Minibinder variants against a bacterial HPt domain-containing protein

Target sequence: MSDTLSVLDQNLAIQVVSGNKKLADDLLVMLIKELPEYTQDIQEELQNNNREELRKIIHKLHGGLRYVGAPALMDIVSRTDIELFELSDEQLKLNITRIYQEIDRLIKEEKYSKTQS

Starting binder, 63 residues: SEEERSLRRLLDQVRSGYERGQDSHLRRQKAILRARRDDVRRLARRDPEFREILEFVDEILAR

The two are predicted to dock like this:
Amino acid sequence: MSDTLSVLDQNLAIQVVSGNKKLADDLLVMLIKELPEYTQDIQEELQNNNREELRKIIHKLHGGLRYVGAPALMDIVSRTDIELFELSDEQLKLNITRIYQEIDRLIKEEKYSKTQS
Amino acid sequence: SEEERSLRRLLDQVRSGYERGQDSHLRRQKAILRARRDDVRRLARRDPEFREILEFVDEILAR
């Protein structure tokens, strides 16, 4: 993954919600609370080799990311959503591993930002 | 103004997502619309397009 993409981009977060910082913060918190369930659902469908259900989960996560400033997670999720049925099994597992990594990074970054404000 | 255009783009994005995604992101969409309703209502006093948008906002918030 490119080192030029940030985990959390607060300016982008505010921009996507038309300048409303409080709304941007609230939407990030809402997404963060959903991420553990996304991780669990993704792992389950990957283990079951169910690409149709996996696509639905990834596509839903992609939609939720449109309202927050998480460019690193958005990049890998959007690519995976678009390419889901074209990826080899090995490439899909690599993409999913990256999604887990970026989810973890985002959760940690948001938690850190709350303790430093 | 740029602020009005930015708000219009956000609301169009929410409407498009609602129409395509059914209820998959309804809680998120409601949070956005709730936070922006006062701005929309203020603009609707002078702008028929925002009056139409306010009707959409209130429709979704009632769900």

The starting binder met the target with two helices and the loop between them. Its first helix lay against target V17, S18 and Y67, and its loop reached target K60 and G63. Its second helix covered target L23, L27, M30, G64 and Y67, with polar contacts to S18 and E34. All structures and effects on binding described here were computed, and none was tested experimentally. Each variant was made from the best design so far, called the current lead, and compared with it.

Variant 1. A35I enlarged a second-helix alanine that rested against target L23. With the starting design as the baseline, the replacement sharply lowered predicted affinity. No reliable bound arrangement emerged, so new contacts could not be read. The space beside L23 was probably too tight for a branched side chain.

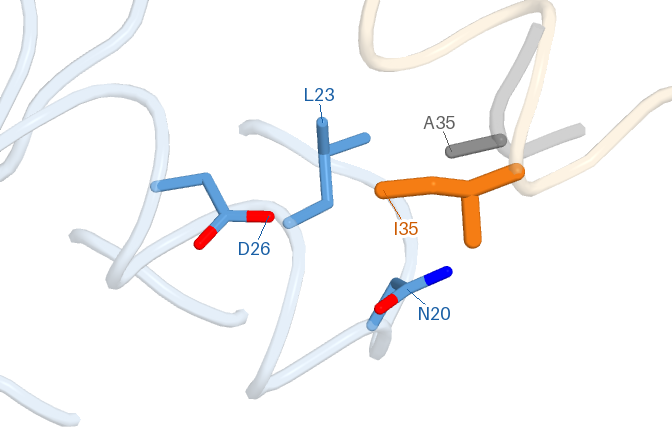
A35I laid onto the starting pose near target N20, L23 and D26, with the old side chain gray, the new one orange and target residues blue. Throughout, dashed lines are the polar contacts of just the one model drawn; the discussion ignores those that don't recur across predictions.

Variant 2. G17Q added a side chain in the first helix, where glycine had made no steady target contact. Predicted recognition of the target was better, and this became the current lead. The glutamine lay against target Y67 and hydrogen-bonded to both that residue and the backbone of target G63. Binder L10 also reached Y67, while binder R27 lost its salt bridge to target E34. Glutamine likely filled unused space with suitable polar groups, and may also have steadied the helix.

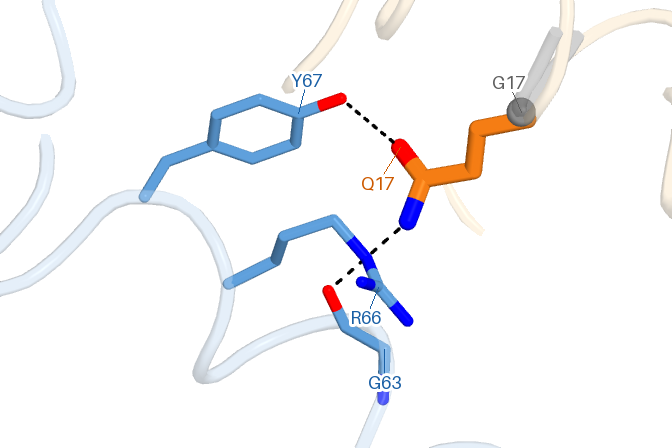
G17Q with target G63, R66 and Y67.

Variant 3. Q17E, A31S and R36K were made together. Binder Q17 had bonded to target G63 and Y67, A31 had grazed target L23, L27 and M30, and R36 had bonded to the target backbone at V17 and S18 while touching N20 and L23. Against the current lead, predicted binding was judged much worse. Glutamate kept the Y67 contacts and formed a salt bridge with target R66, but lost the G63 bond, plausibly because it has no amide hydrogen to donate. Serine changed little, and lysine kept the backbone bonds but left N20 and L23 for S18. No single replacement could be blamed.

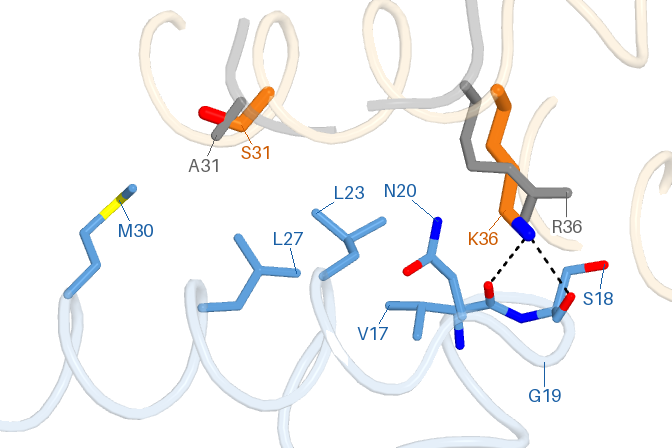
R36K and A31S with target V17, S18, G19, N20, L23, L27 and M30.

Variant 4. L10Y replaced a first-helix leucine that touched target V17, S18 and Y67. The variant was predicted to engage the target far less strongly than the current lead did. The model found no dependable way to seat it. A rigid ring with a polar tip may have fitted poorly where leucine lay between V17 and Y67.

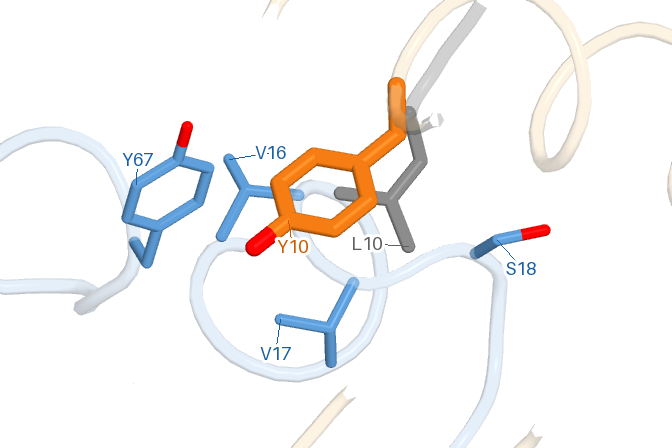
L10Y laid onto the earlier pose, with target V16, V17, S18 and Y67.

Variant 5. Q17Y put an aromatic ring in place of the glutamine bonded to target G63 and Y67. Predicted binding dropped steeply. The position of the binder was again uncertain. Tyrosine was probably too bulky for a gap that suited the slimmer, flexible glutamine.

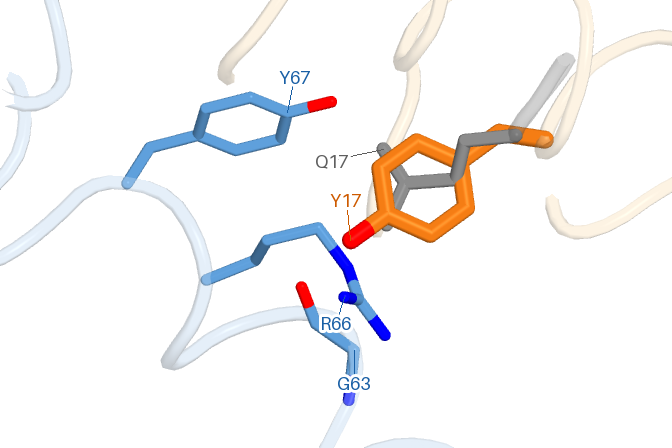
Q17Y laid onto the earlier pose, with target G63, R66 and Y67.

Variant 6. R36F replaced the second-helix arginine that bonded to the target backbone at V17 and S18 and touched N20 and L23. The replacement boosted predicted affinity and was carried forward. Phenylalanine gave up the hydrogen bonds and settled against target S18, N20 and L23, while binder L10 lost contact with S18. Covering this patch with a nonpolar ring was apparently worth more than the bonds, which may have had to compete with water.

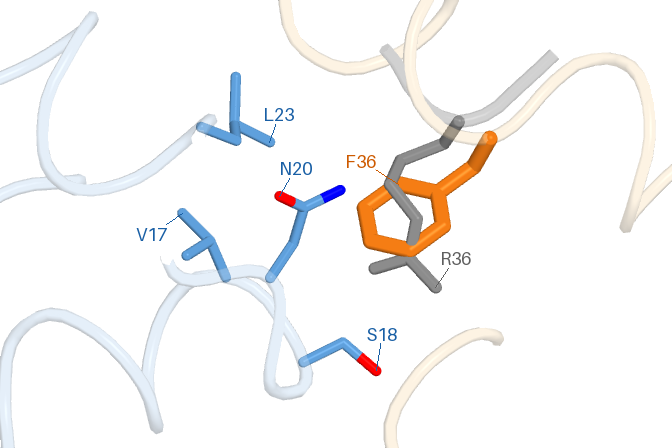
R36F with target V17, S18, N20 and L23.

Variant 7. V14W placed the largest side chain at a first-helix valine that leaned on target Y67. Relative to the current lead, it greatly lowered predicted affinity. No trustworthy complex was obtained. Tryptophan likely crowded Y67, which was already flanked by several binder side chains.

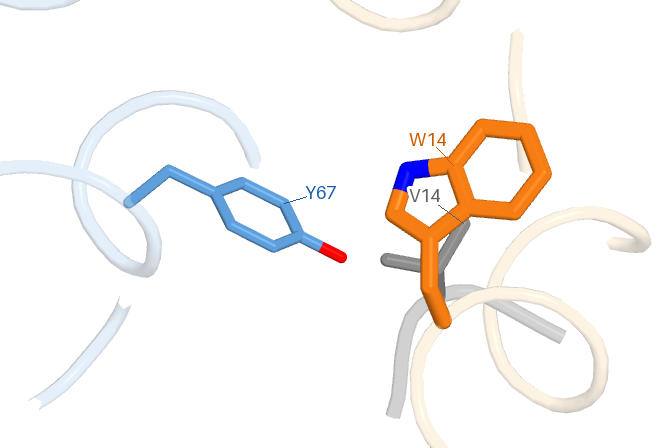
V14W with target Y67.

Variant 8. H25A shortened the loop histidine that hydrogen-bonded to the backbone of target K60 and sat against K60 and G63. Predicted recognition of the target was much poorer. Alanine made no lasting contact, binder Q17 lost its bond to target G63, and binder R27 came away from target M30. The histidine seemed to anchor the loop and help position its neighbors.

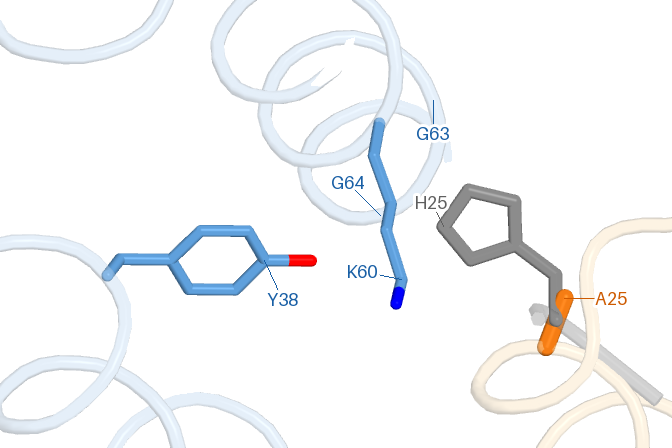
H25A with target Y38, K60, G63 and G64.

Variant 9. This variant combined Q13L, R28M and F36Y. Binder Q13 had only brushed target Y67, R28 had touched target M30, G64 and Y67 and paired with E34, and F36 had covered target S18, N20 and L23. Its predicted binding was judged about equivalent to that of the current lead, which was retained. Leucine pressed against Y67, methionine lay on L27, M30 and Y67 without the salt bridge, and tyrosine bonded to the V17 and S18 backbone but left N20 and L23. Binder Q29 gained contact with Y67, while L10 and V14 lost theirs. Gains and losses may have cancelled.

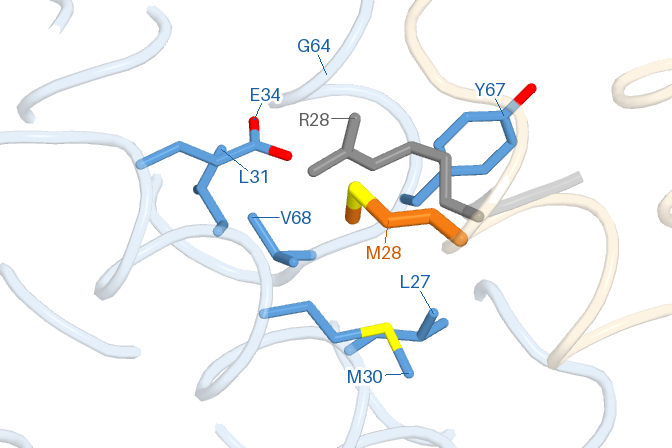
R28M with target L27, M30, L31, E34, G64, Y67 and V68.

Variant 10. Q13L was made alone, at the first-helix glutamine that skimmed target Y67. The variant was predicted to engage the target less strongly than the current lead did. Leucine touched target R66 and Y67, and binder F36 gained contact with target V17. These added contacts did not explain the decline.

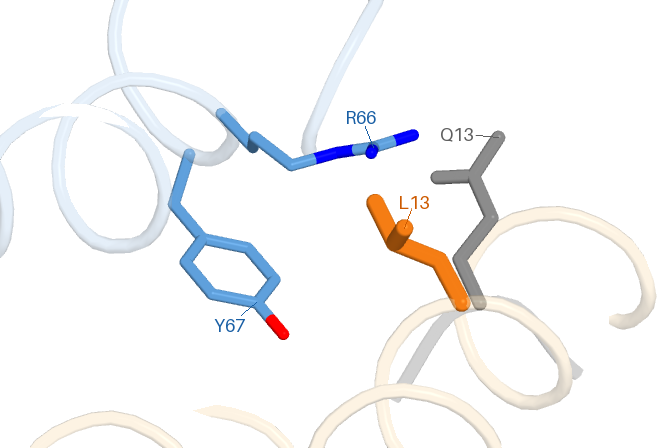
Q13L with target R66 and Y67.

Variant 11. S24D, R28M and Q29H changed the loop and the start of the second helix. Binder S24 had touched target K60, R28 had contacted target M30, E34, G64 and Y67, and Q29 had had no steady partner. Predicted binding rose, and all three replacements entered the current lead. Aspartate formed a salt bridge with K60, methionine traded the E34 salt bridge and G64 contact for target L27, and histidine lay against Y67 and hydrogen-bonded to it. Binder Q13, Q17 and H25 also gained contacts. Charge pairing, nonpolar burial and fuller enclosure of Y67 could each have helped, but their shares were not separated.

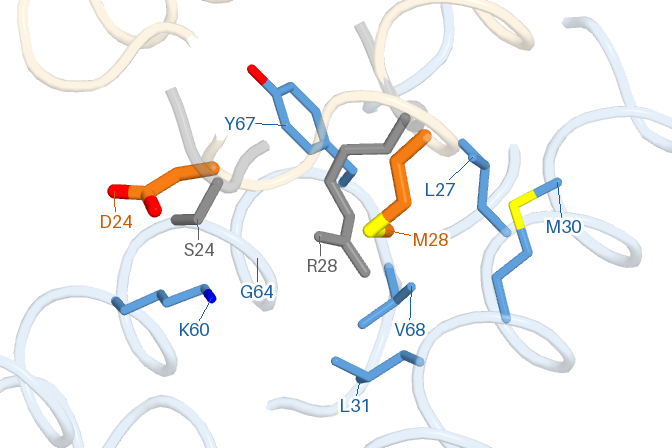
R28M and S24D with target L27, M30, L31, K60, G64, Y67 and V68.

Variant 12. Q17M, A35G and F36H altered the glutamine bonded to target G63 and Y67, the alanine on target L23, and the phenylalanine covering target V17, S18, N20 and L23. Together they compromised predicted affinity. Methionine only grazed target R66 and Y67, the glycine backbone bonded to N20, and histidine was left with a bond to the V17 backbone. Binder L10, Q13 and V14 all withdrew from Y67. The new bonds apparently did not repay the lost packing, though the cause could lie with any of the replacements.

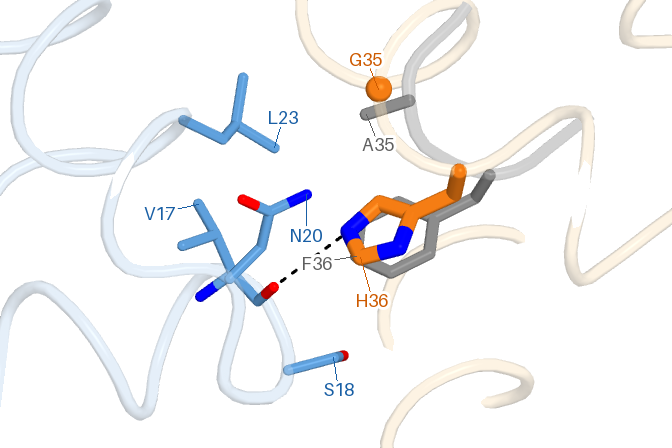
F36H and A35G with target V17, S18, N20 and L23.

Variant 13. A35G alone removed the methyl group that met target L23. With the current lead as the baseline, it lowered predicted affinity. Glycine lost L23 and made only a glancing contact with target N20, and it may also have loosened the helix. Taken with variant 1, this suggested a space sized for alanine.

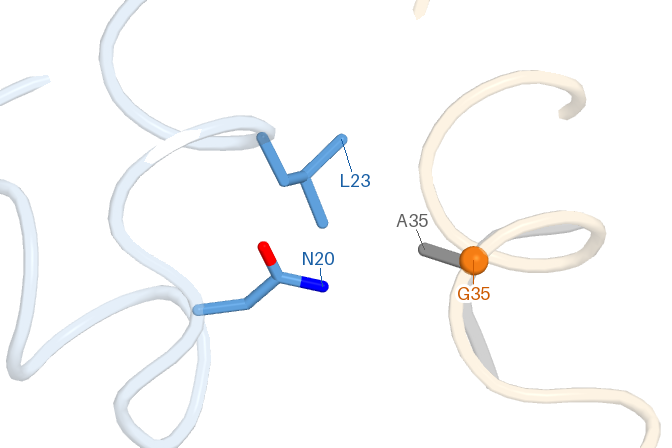
A35G with target N20 and L23.

Variant 14. S6A, L7I and R27W were combined. Binder S6 had hydrogen-bonded to target S18, L7 had done so through its backbone, and R27 had lightly touched target M30. Predicted recognition of the target was far poorer. Alanine bonded to S18 through its backbone, isoleucine hardly reached S18, and tryptophan added nothing at M30. Binder Q17 lost its hold on target Y67. A shift of the first helix was one possible cause, but it could not be traced to one replacement.

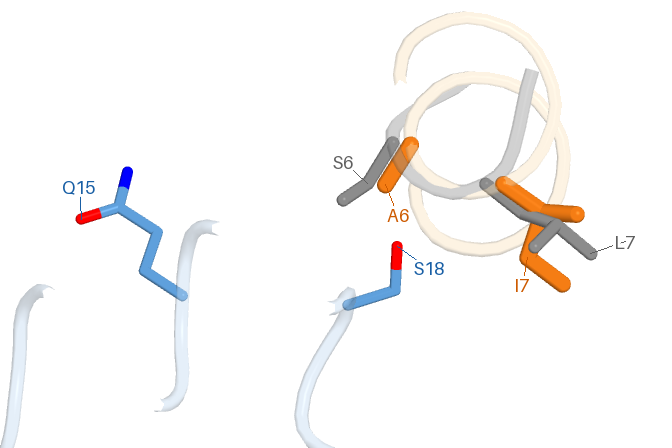
S6A and L7I with target Q15 and S18.

Variant 15. S6N, L7I and L10F changed both residues bonded to target S18, along with the leucine on target V17 and Y67. Compared with the current lead, predicted binding was judged worse. Phenylalanine spread over target V16, V17, S18 and Y67, but positions 6 and 7 lost their hydrogen bonds. Binder Q13 left target R66 and Y67, and Q17 lost its bond to target G63. The larger ring may have displaced the helix, although the other replacements could equally have done so.

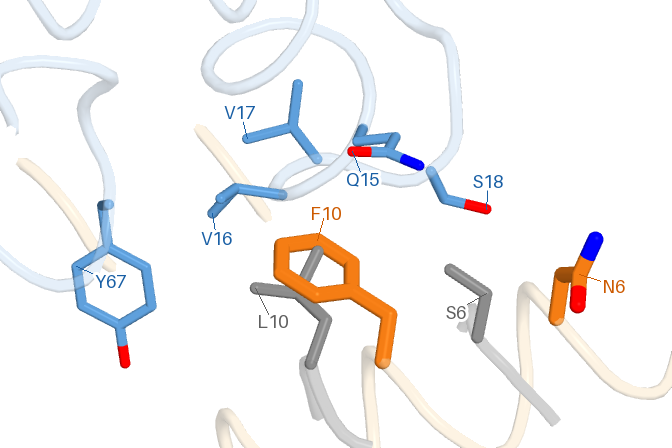
L10F and S6N with target Q15, V16, V17, S18 and Y67.

Variant 16. Q13L was made in the current lead, where the glutamine now lay against target R66 and Y67. The variant was predicted to engage the target about as strongly as the lead did, and was not kept. Leucine made the same contacts, while binder L7 lost its backbone bond to target S18. The contrast with variant 10 suggested that the effect depended on the surrounding residues, but leucine brought no gain in either setting.

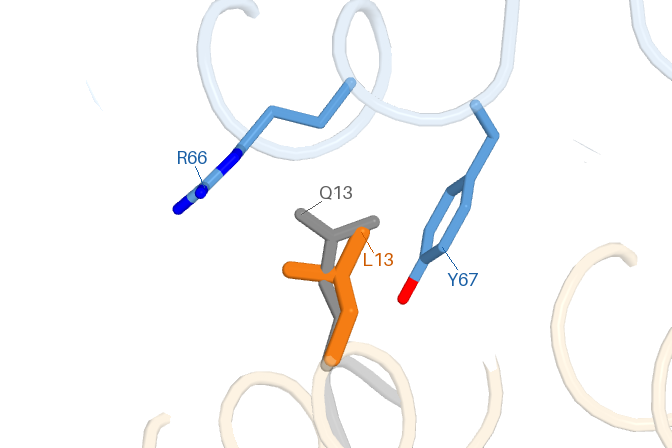
Q13L beside target R66 and Y67.

Variant 17. H25N replaced the histidine that now bonded to the backbone of target K60 and G64 and touched K60, G63 and G64. Predicted binding stayed about level, and the current lead kept its histidine. Asparagine retained only the K60 backbone bond. Binder Q17 lost its hydrogen bonds but reached target R66, and binder M28 reached G64. Since alanine had fared so poorly here, the bond to K60 seemed more important than the ring itself.

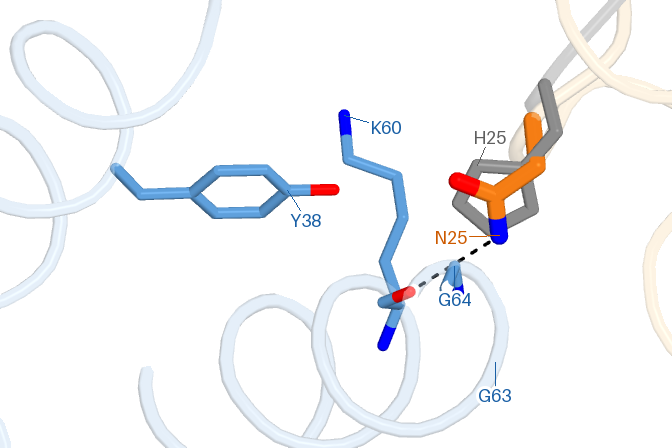
H25N with target Y38, K60, G63 and G64.

Variant 18. L10H, R27Y and F36S changed the leucine on target V17 and Y67, the arginine grazing target M30, and the phenylalanine over target V17, S18, N20 and L23. The set severely compromised predicted affinity. Histidine bonded to the backbone of target V16 and still touched V17 but left Y67, and tyrosine met M30 and bonded to target E34. Serine made no stable contact, and binder S6 and L7 lost their bonds to S18. Stripping nonpolar cover from this end of the site was a likely cause, though no replacement was isolated.

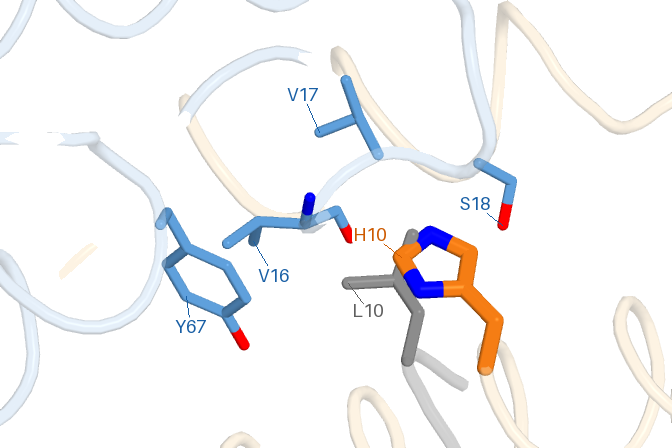
L10H with target V16, V17, S18 and Y67.

The best design overall was variant 11, carrying G17Q, S24D, R28M, Q29H and R36F. It was predicted to bind far better than the starting design, and its interface was modeled with confidence.

Final binder: SEEERSLRRLLDQVRSQYERGQDDHLRMHKAILRAFRDDVRRLARRDPEFREILEFVDEILAR

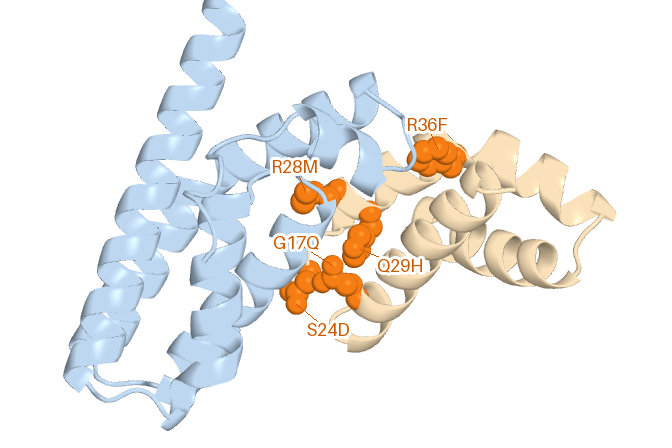
The final complex, with the target pale blue, the binder pale orange and side chains that differ from the start as orange spheres.

The predictions favored a binder that surrounded target Y67 with modestly sized side chains: leucine at 10, valine at 14, isoleucine at 32 and glutamine at 13 and 17. Glutamine at 17 could also bond to the target G63 backbone. In the loop, they favored a hydrogen-bond donor at 25, histidine or asparagine, directed at the target K60 backbone. Aspartate at 24 facing K60, methionine at 28 on target L27 and M30, and histidine at 29 on Y67 were favored as a set. Around target V17, S18, N20 and L23, the preference was for phenylalanine at binder position 36 and alanine at 35, with binder S6 and L7 left in place against S18.

The predictions disfavored large aromatic residues at binder positions 10, 14 and 17, isoleucine or glycine at 35, and alanine at 25. Variants that put a smaller polar residue in place of F36 also fared poorly, though only alongside other replacements. A new salt bridge or hydrogen bond did not by itself signal better predicted binding, and the salt bridges to target E34 proved dispensable.